# Editing a nanobody against a DUF1659 protein

The starting design is a 125-residue nanobody, modelled against a largely helical surface of a DUF1659 domain-containing protein from Eubacteriales.

Target sequence: MPVTRVATGSALRLVLQTGVDEQGNPITRNKTLSNVKTSASDEDVYAVAALLAGLQDYGVNNILRIDSGALQNS

Starting nanobody: QVQLVESGGGSVQAGGSLRLSCVASGDIDRIEAMGWFRQAPGKEREGVAALTMKTLYTYYADSVKGRFTVSLDNAKNTVYLQMNSLKPEDTALYYCAALLRFRDSYGRLREEVYWGQGTQVTVSA

Computed backbone of the complex, before any changes:
């Protein structure tokens, strides 16, 4: 019986740079947006994230997609 | 470059509806996504809804999902925000934004966000 994965959620996360520490390493804060459809393409998710990043007073170090799934024994 | 002109703001009673419009002009073929943002007094700016131009994928913030609908009229290069079941908490300056992708004069791939001037929405109890 194969194990299958059922998608249970998707979110996008902006990793915002809020400063720099004494060693020159970035200090960051996450902003996570949870209403991403699991079937959405990475291109669509990126476009939404890039648009929303335009709101930020901080620079955006990374745009991440986070997908969750349940494993099932069929 | 792109210019964005919002309209449709105003005052309504709680439970009412408004429809915002955003007309895009200029380099409209380079627009990848358009969306609506809002800022209430004393609050951070927040994304409300967004729409991708090619695939028409839509995103809604939790606070407006089920009440607001974003849509596109390609023939008029206009994005709408239909706002139903309005609450006093929806009172804010609403503005339109567009994400463009283009190559600069050095051939580098760039993304830029252009914003309109905003339109005021006021919802009375």
């Amino acid at each position: 019986m194969p194990v299958t994965r059922v998608a249970t959620g998707s979110a996008l996360r902006l990793v915002l740079q809020t400063g720099v520490d004494e060693q020159g390493n970035p200090i960051t804060r996450n902003k996570t947006l949870s209403n991403v459809k699991t079937s959405a393409s990475d291109e669509d998710v990126y476009a939404v994230a890039a648009l929303l990043a335009g709101l930020q007073d901080y620079g955006v170090n990374n745009i991440l997609r986070i997908d969750s799934g349940a494993l099932q024994n069929s | 470059q792109v210019q964005l002109v919002e309209s449709g703001g105003g005052s309504v009673q709680a439970g009412g509806s408004l429809r915002l419009s955003c007309v895009a002009s200029g380099d409209i073929d380079r627009i990848e996504a358009m969306g609506w943002f809002r800022q209430a007094p004393g609050k951070e700016r927040e994304g409300v809804a967004a729409l991708t131009m090619k695939t028409l994928y839509t995103y809604y913030a939790d606070s407006v999902k089920g009440r607001f609908t974003v849509s596109l009229d390609n023939a008029k290069n206009t994005v709408y925000l239909q706002m139903n079941s309005l609450k006093p908490e929806d009172t804010a300056l609403y503005y339109c934004a567009a994400l463009l992708r283009f190559r600069d004069s050095y051939g580098r791939l760039r993304e830029e966000v252009y914003w309109g001037q905003g339109t005021q929405v006021t919802v009375s109890a």

Residues are numbered sequentially along each chain, not by an antibody scheme. All structures and binding effects here are computed, and would take experiments to confirm.

The binder's CDR2 loop sits by target D44 and V48 and reaches the strand and loop running from L33 to A40. Its CDR3 loop lies over target Y46, A47, A50, L51 and G54. Framework residues flank the loops: binder F37, R45 and W115 gather around target L55, while binder Y60 and D62 hydrogen-bond to target N35. Each variant is made from the current lead, the best design so far.

## 1. Y59W

Computed against the starting design, Y59W is positive for binding. In CDR2, the tyrosine rests against target L33, N35, V48 and L52. Tryptophan keeps those contacts and adds a hydrogen bond to the backbone of target S34, while binder T52 gains one to target D44. The larger ring probably suits a spot where it can both cover hydrophobic side chains and offer its NH to the backbone. This variant becomes the current lead.

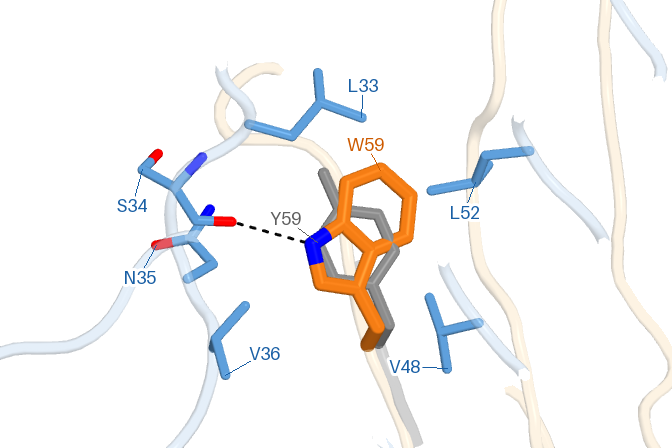
Y59W beside target L33, S34, N35, V48 and L52, with the old side chain in gray, the new one in orange and target residues in blue. Dashes in these pictures mark polar contacts in a single prediction; the text counts only contacts that most of the models share.

## 2. L99Y

If L99Y is introduced, the prediction for binding is essentially no change. Tyrosine at this CDR3 position covers target A47, A50 and L51 just as leucine does, and binder W115 loses contact with target G54. The ring seems to offer little extra here, and the current lead stays.

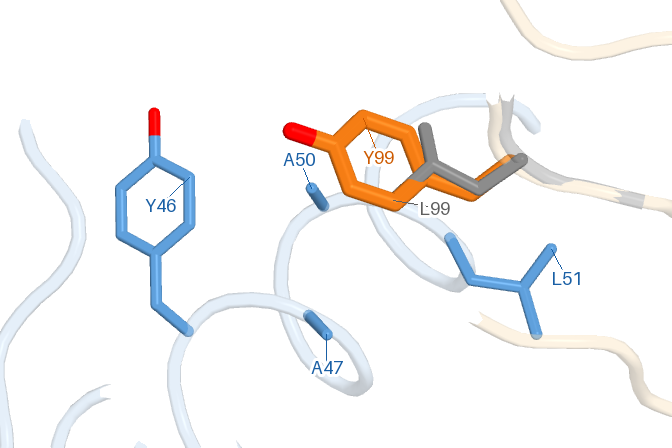
L99Y beside target Y46, A47, A50 and L51.

## 3. L99S

Assessed with L99S, the binder is predicted to perform like the current lead. The small serine keeps target L51 but lets go of A47 and A50. Elsewhere, binder A33 picks up target L51 and binder E111 picks up target A50, while binder W115 loses target L55. Neighbours may be making up for the shorter side chain. The edit is not kept.

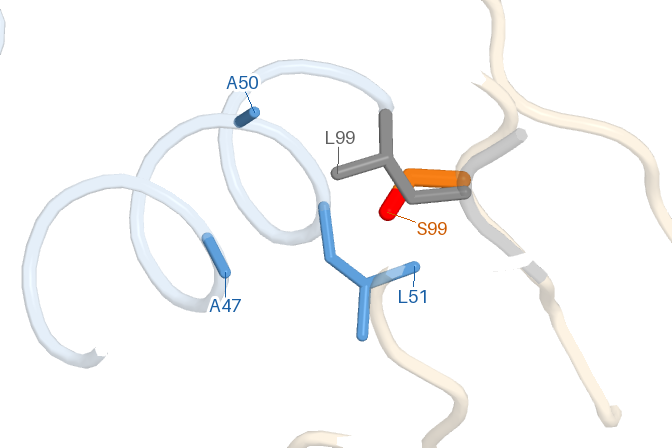
L99S with target A47, A50 and L51.

## 4. M34V

Compared with the current lead, M34V is flat for computed binding. Methionine and valine at this CDR1 position both only graze target L51, which may be why the swap matters little. Binder W59 loses target L33 and binder W115 loses target G54 at no evident cost. Methionine stays.

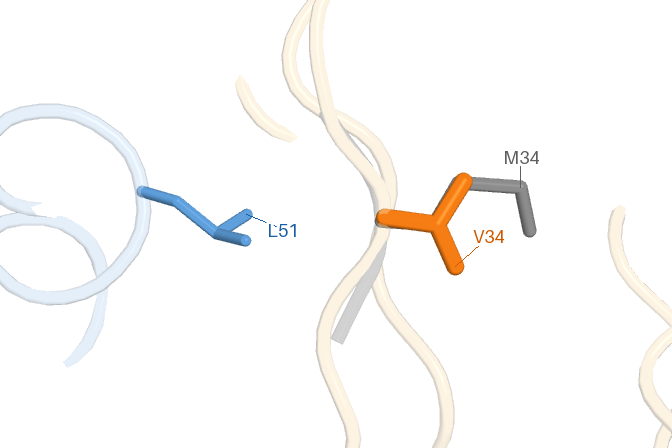
M34V near target L51.

## 5. A98K

With A98K introduced, the predicted verdict for binding is improvement. This CDR3 residue hardly meets target L51 as either alanine or lysine. The new contact is elsewhere, a hydrogen bond from binder R45 to the backbone of target L55. The effect may be indirect, since the lysine's own contacts do not explain it. A98K joins Y59W in the current lead.

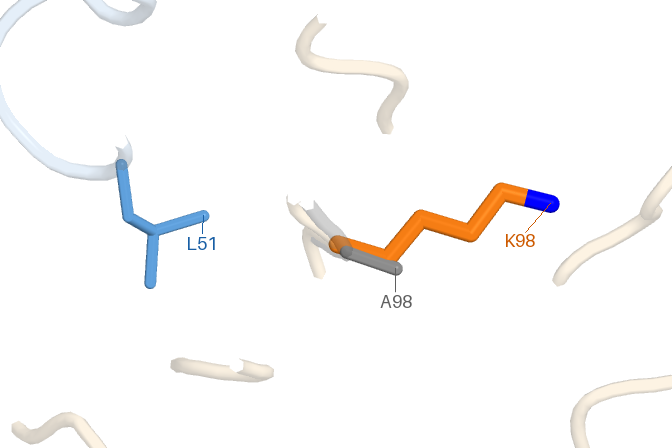
A98K near target L51.

## 6. Y57G + W59P

Assessed with Y57G + W59P, the binder is expected to underperform the current lead by a wide margin. In the lead's CDR2, Y57 hydrogen-bonds to the backbone of target K37 and lies against K37, A40, D44 and V48, while binder W59 covers the adjoining patch. The variant cannot be placed on the target with confidence. Losing both rings, or altering the backbone with glycine and proline, could be responsible, and the pair is discarded.

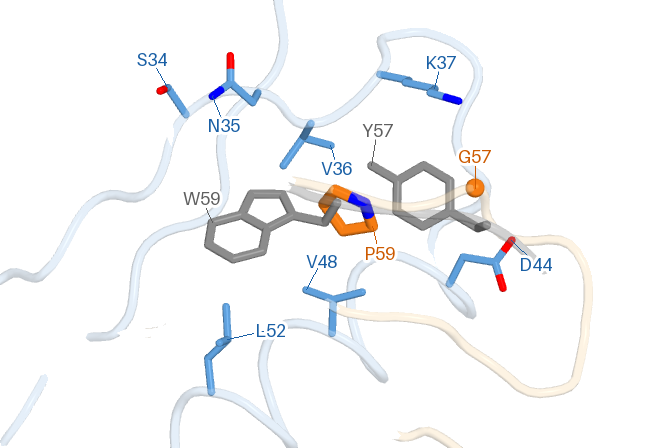
Y57G + W59P laid onto the earlier design's pose, with target S34, N35, K37, D44, V48 and L52.

## 7. M34V + Y57R

Computed against the current lead, M34V + Y57R is strongly negative for binding. No reliable pose emerges, so the new contacts are unknown. M34V alone is neutral in an earlier lead, which casts suspicion on Y57R: a flexible, charged arginine may be a poor substitute for a flat ring lying across target K37, A40, D44 and V48. Neither edit is kept.

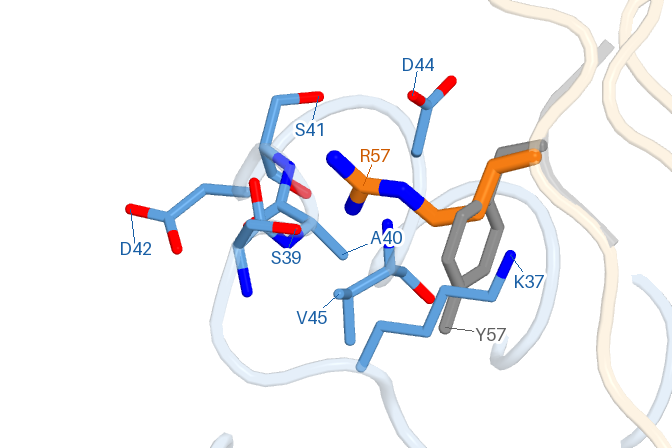
Y57R laid onto the earlier design's pose, near target K37, A40, D42 and D44.

## 8. G35P

If G35P is introduced, the expected result is a large impairment of binding. Glycine in CDR1 only brushes target L51, whereas proline presses against it. However, binder A50 loses target V48, and binder E111 loses its hydrogen bond to target Y46. Proline's bulk and constrained backbone may disturb the surrounding fit, and glycine stays.

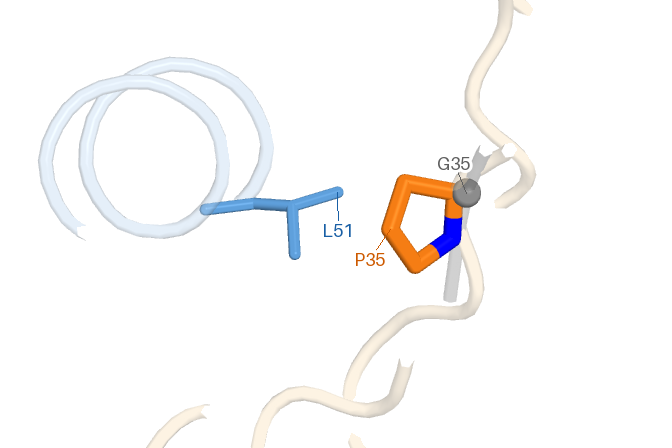
G35P beside target L51.

## 9. T58Q

Assessed with T58Q, the modelled binder performs like the current lead. Threonine makes only glancing contact with target K37, and glutamine finds no lasting partner on the target. Despite sitting between the aromatic residues of CDR2, this side chain seems to contribute little. The lead is unchanged.

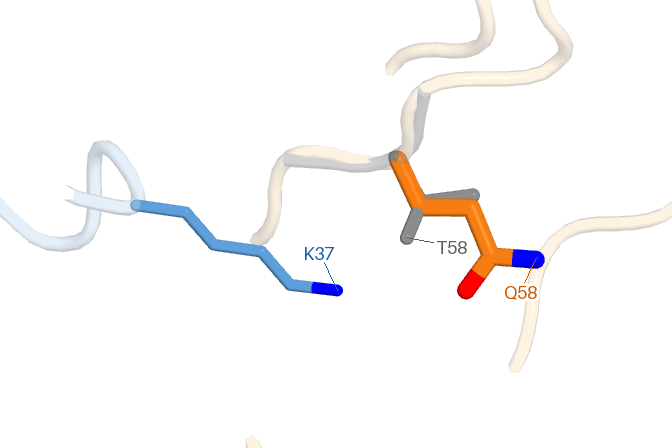
T58Q near target K37.

## 10. A97Y + L99Y

Set against the current lead, A97Y + L99Y is positive for computed binding. In CDR3, A97 scarcely reaches target L51, but Y97 settles against both L51 and L55. Binder Y99 retains leucine's contacts with target A47, A50 and L51, and binder V113 gives up target L51.

An aromatic ring covering the target's leucines is a plausible source of the gain, especially as L99Y alone is neutral in an earlier lead. Still, A97Y is not tested by itself, so the edits may depend on each other. Both enter the current lead.

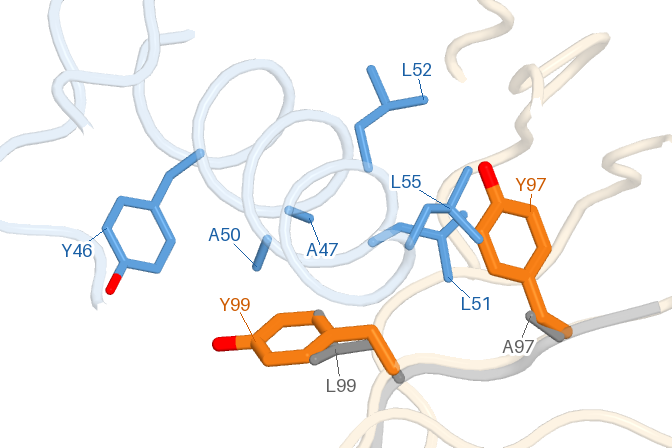
A97Y + L99Y with target Y46, A47, A50, L51, L52 and L55.

## 11. E111L

If E111L is introduced, the predicted verdict for binding is impairment. This CDR3 glutamate both touches target Y46 and hydrogen-bonds to it. Leucine preserves the touch, but its side chain cannot accept a hydrogen bond, which suggests that the polar interaction matters. Glutamate stays.

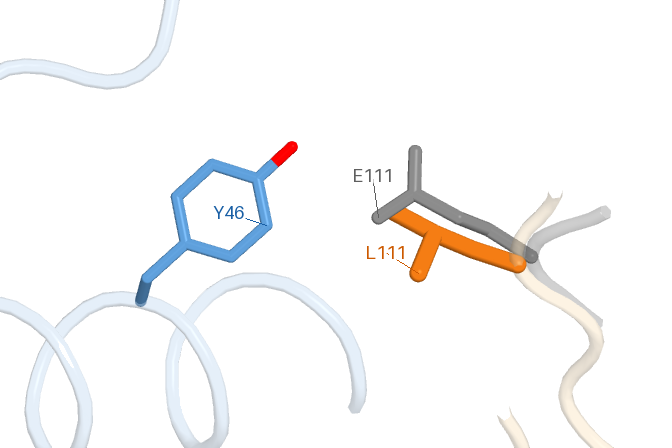
E111L beside target Y46.

## 12. T52I + Y57D

Assessed with T52I + Y57D, the binder is predicted to fall far short of the current lead. It has no dependable pose, so only the old CDR2 contacts offer clues. Isoleucine lacks the hydroxyl that binder T52 can offer target D44, and aspartate replaces the Y57 ring with a negative charge near that same acidic residue. Either could hurt, and both are dropped.

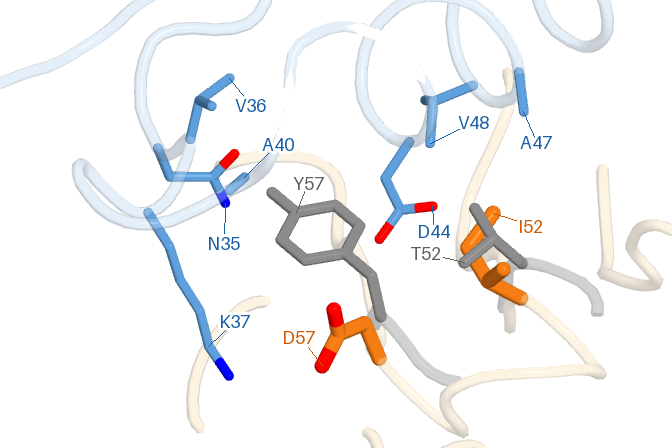
T52I + Y57D with target N35, K37, A40, D44, A47 and V48.

## 13. Y99K

Computed against the current lead, Y99K is negative for binding. Lysine holds target A50 and L51 but loses A47. Binder A33 also loses target A47, and binder E111 loses both its hydrogen bond and its packing with target Y46. New contacts from binder E32 to target A47 and binder K65 to target N35 do not appear to compensate. Since serine is tolerated here in an earlier lead, charge seems a likelier problem than the missing ring. Tyrosine stays.

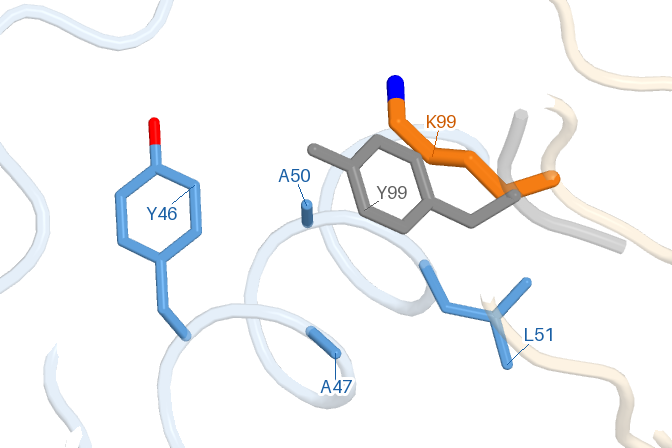
Y99K beside target Y46, A47, A50 and L51.

## 14. G35V

With G35V introduced, binding is expected to weaken. Valine makes fuller contact with target L51 than glycine does, and binder T58 and K65 gain hydrogen bonds to target K37 and N35, respectively. Against that, binder T52 loses its hydrogen bond to target D44, and binder A33 and E111 stop packing against target A47 and Y46. As with proline, added bulk may shift how the binder sits. The edit is set aside.

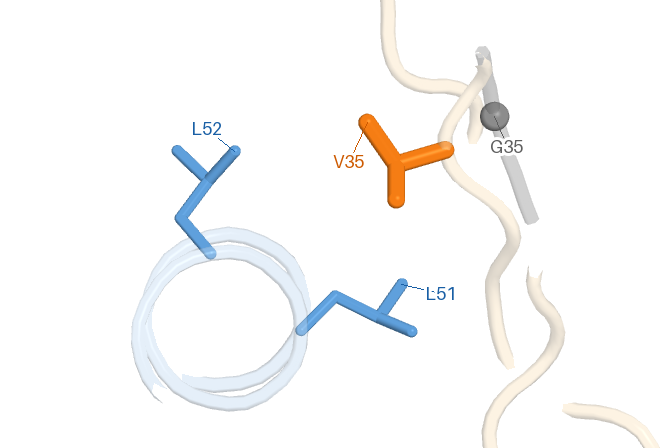
G35V with target L51 and L52.

## 15. K98I

Assessed with K98I, the binder is predicted to do about as well as the current lead. Isoleucine, like lysine, only skims target L51, and no other contact changes. The earlier gain over alanine therefore seems not to require a positive charge, though a larger side chain might help support CDR3. Lysine stays.

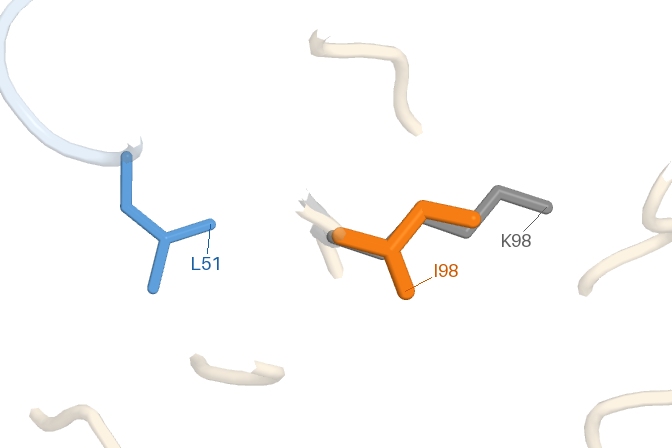
K98I near target L51.

## 16. Y57K

Relative to the current lead, Y57K is strongly negative for computed binding. This single CDR2 edit is enough to leave the binder without a trustworthy pose. Lysine presumably cannot reproduce tyrosine's combination of broad packing and a hydrogen bond to the backbone of target K37, even with acidic target D44 nearby. That reading fits the paired edits that also remove Y57, and tyrosine is retained.

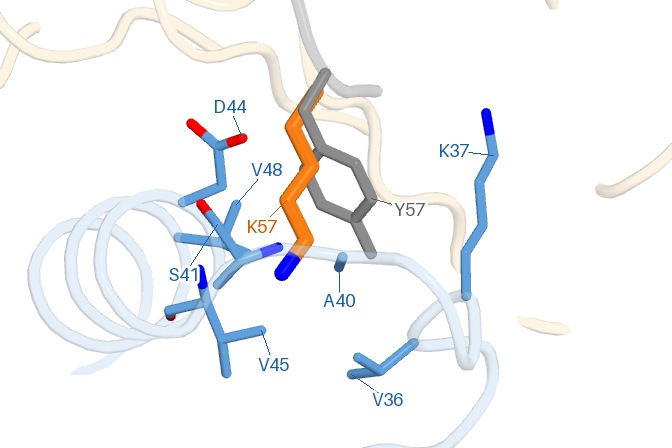
Y57K laid onto the earlier design's pose, near target K37, A40, D44 and V48.

## 17. E32T + M34E

If E32T + M34E is introduced, the modelled verdict for binding is impairment. Both CDR1 positions remain on the fringe, 32 near target A47 and 34 near target L51. Binder K54 gains a salt bridge to target E43, but binder Y99 loses target A47 and binder E111 loses its hold on target Y46. The cost appears indirect and cannot be assigned to either edit. Neither is kept.

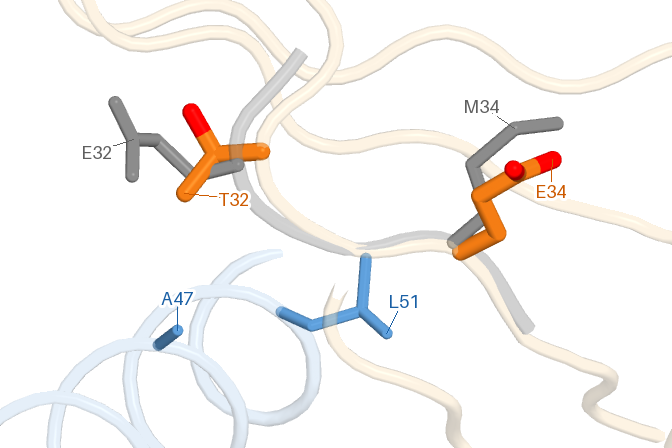
E32T + M34E near target A47 and L51.

## 18. A33T

Assessed with A33T, the binder is predicted to underperform the current lead. Threonine in CDR1 keeps alanine's contacts with target A47 and L51 and adds a hydrogen bond to the A47 backbone. Binder K65 also meets target N35, but binder E111 no longer packs against target Y46. The branched side chain may crowd this spot, although the contacts do not settle the cause. Alanine stays.

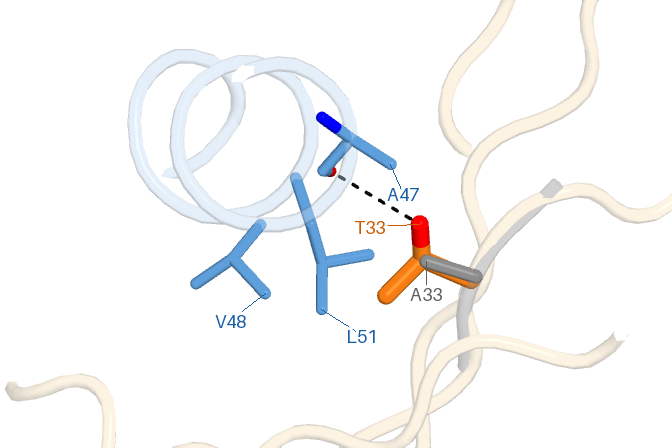
A33T beside target A47, V48 and L51.

## 19. Y99F

Computed against the current lead, Y99F is flat for binding. Phenylalanine covers target A47, A50 and L51 as tyrosine does, and also reaches Y46. The hydroxyl appears dispensable at this CDR3 position, and the current lead stands.

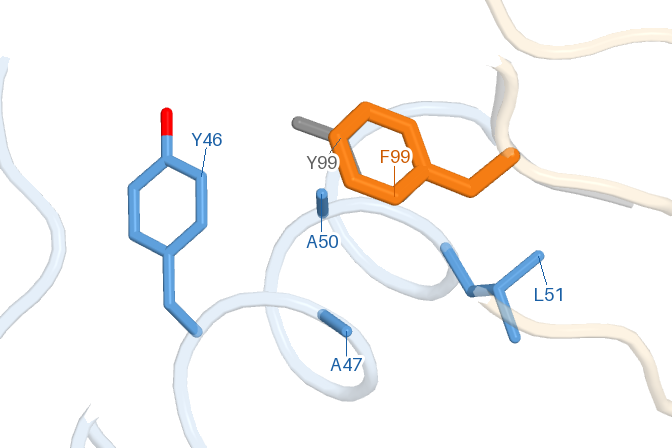
Y99F with target Y46, A47, A50 and L51.

## The final design

The best design overall is variant 10, carrying Y59W + A97Y + A98K + L99Y. It is predicted to bind far better than the starting nanobody, and its interface is modelled with confidence.

Final sequence: QVQLVESGGGSVQAGGSLRLSCVASGDIDRIEAMGWFRQAPGKEREGVAALTMKTLYTWYADSVKGRFTVSLDNAKNTVYLQMNSLKPEDTALYYCYKYLRFRDSYGRLREEVYWGQGTQVTVSA

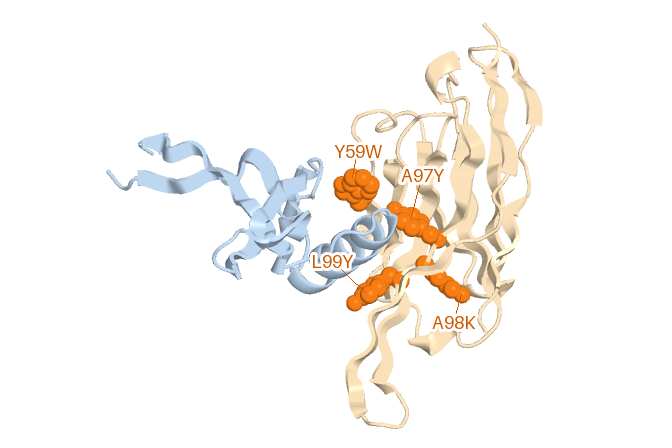
The whole final complex, with the target in pale blue, the binder in pale orange and side chains that differ from the start as orange spheres.

## What this target wants from a binder

The predictions favor aromatic residues in CDR2. Binder Y57 spans target K37, A40, D44 and V48, and binder W59 covers target L33, V48 and L52, with each also hydrogen-bonding to the target's loop backbone. In CDR3, they favor the pairing of Y97 over target L51 and L55 with Y99 over target A47, A50 and L51. Binder position 99 accepts several uncharged side chains, and at 98 lysine is preferred to alanine, with isoleucine about equal to lysine.

Polar contacts border this hydrophobic center. Binder T52 and T55 hydrogen-bond to target D44, binder Y60 and D62 to target N35, and binder E111 to target Y46. The last of these appears to need a side chain that can accept a hydrogen bond.

The predictions argue against replacing binder Y57, putting lysine at 99 or leucine at 111, and enlarging A33 or G35. Those small CDR1 residues are best left small: every larger replacement tried gains a local contact, loses packing elsewhere and lowers predicted binding.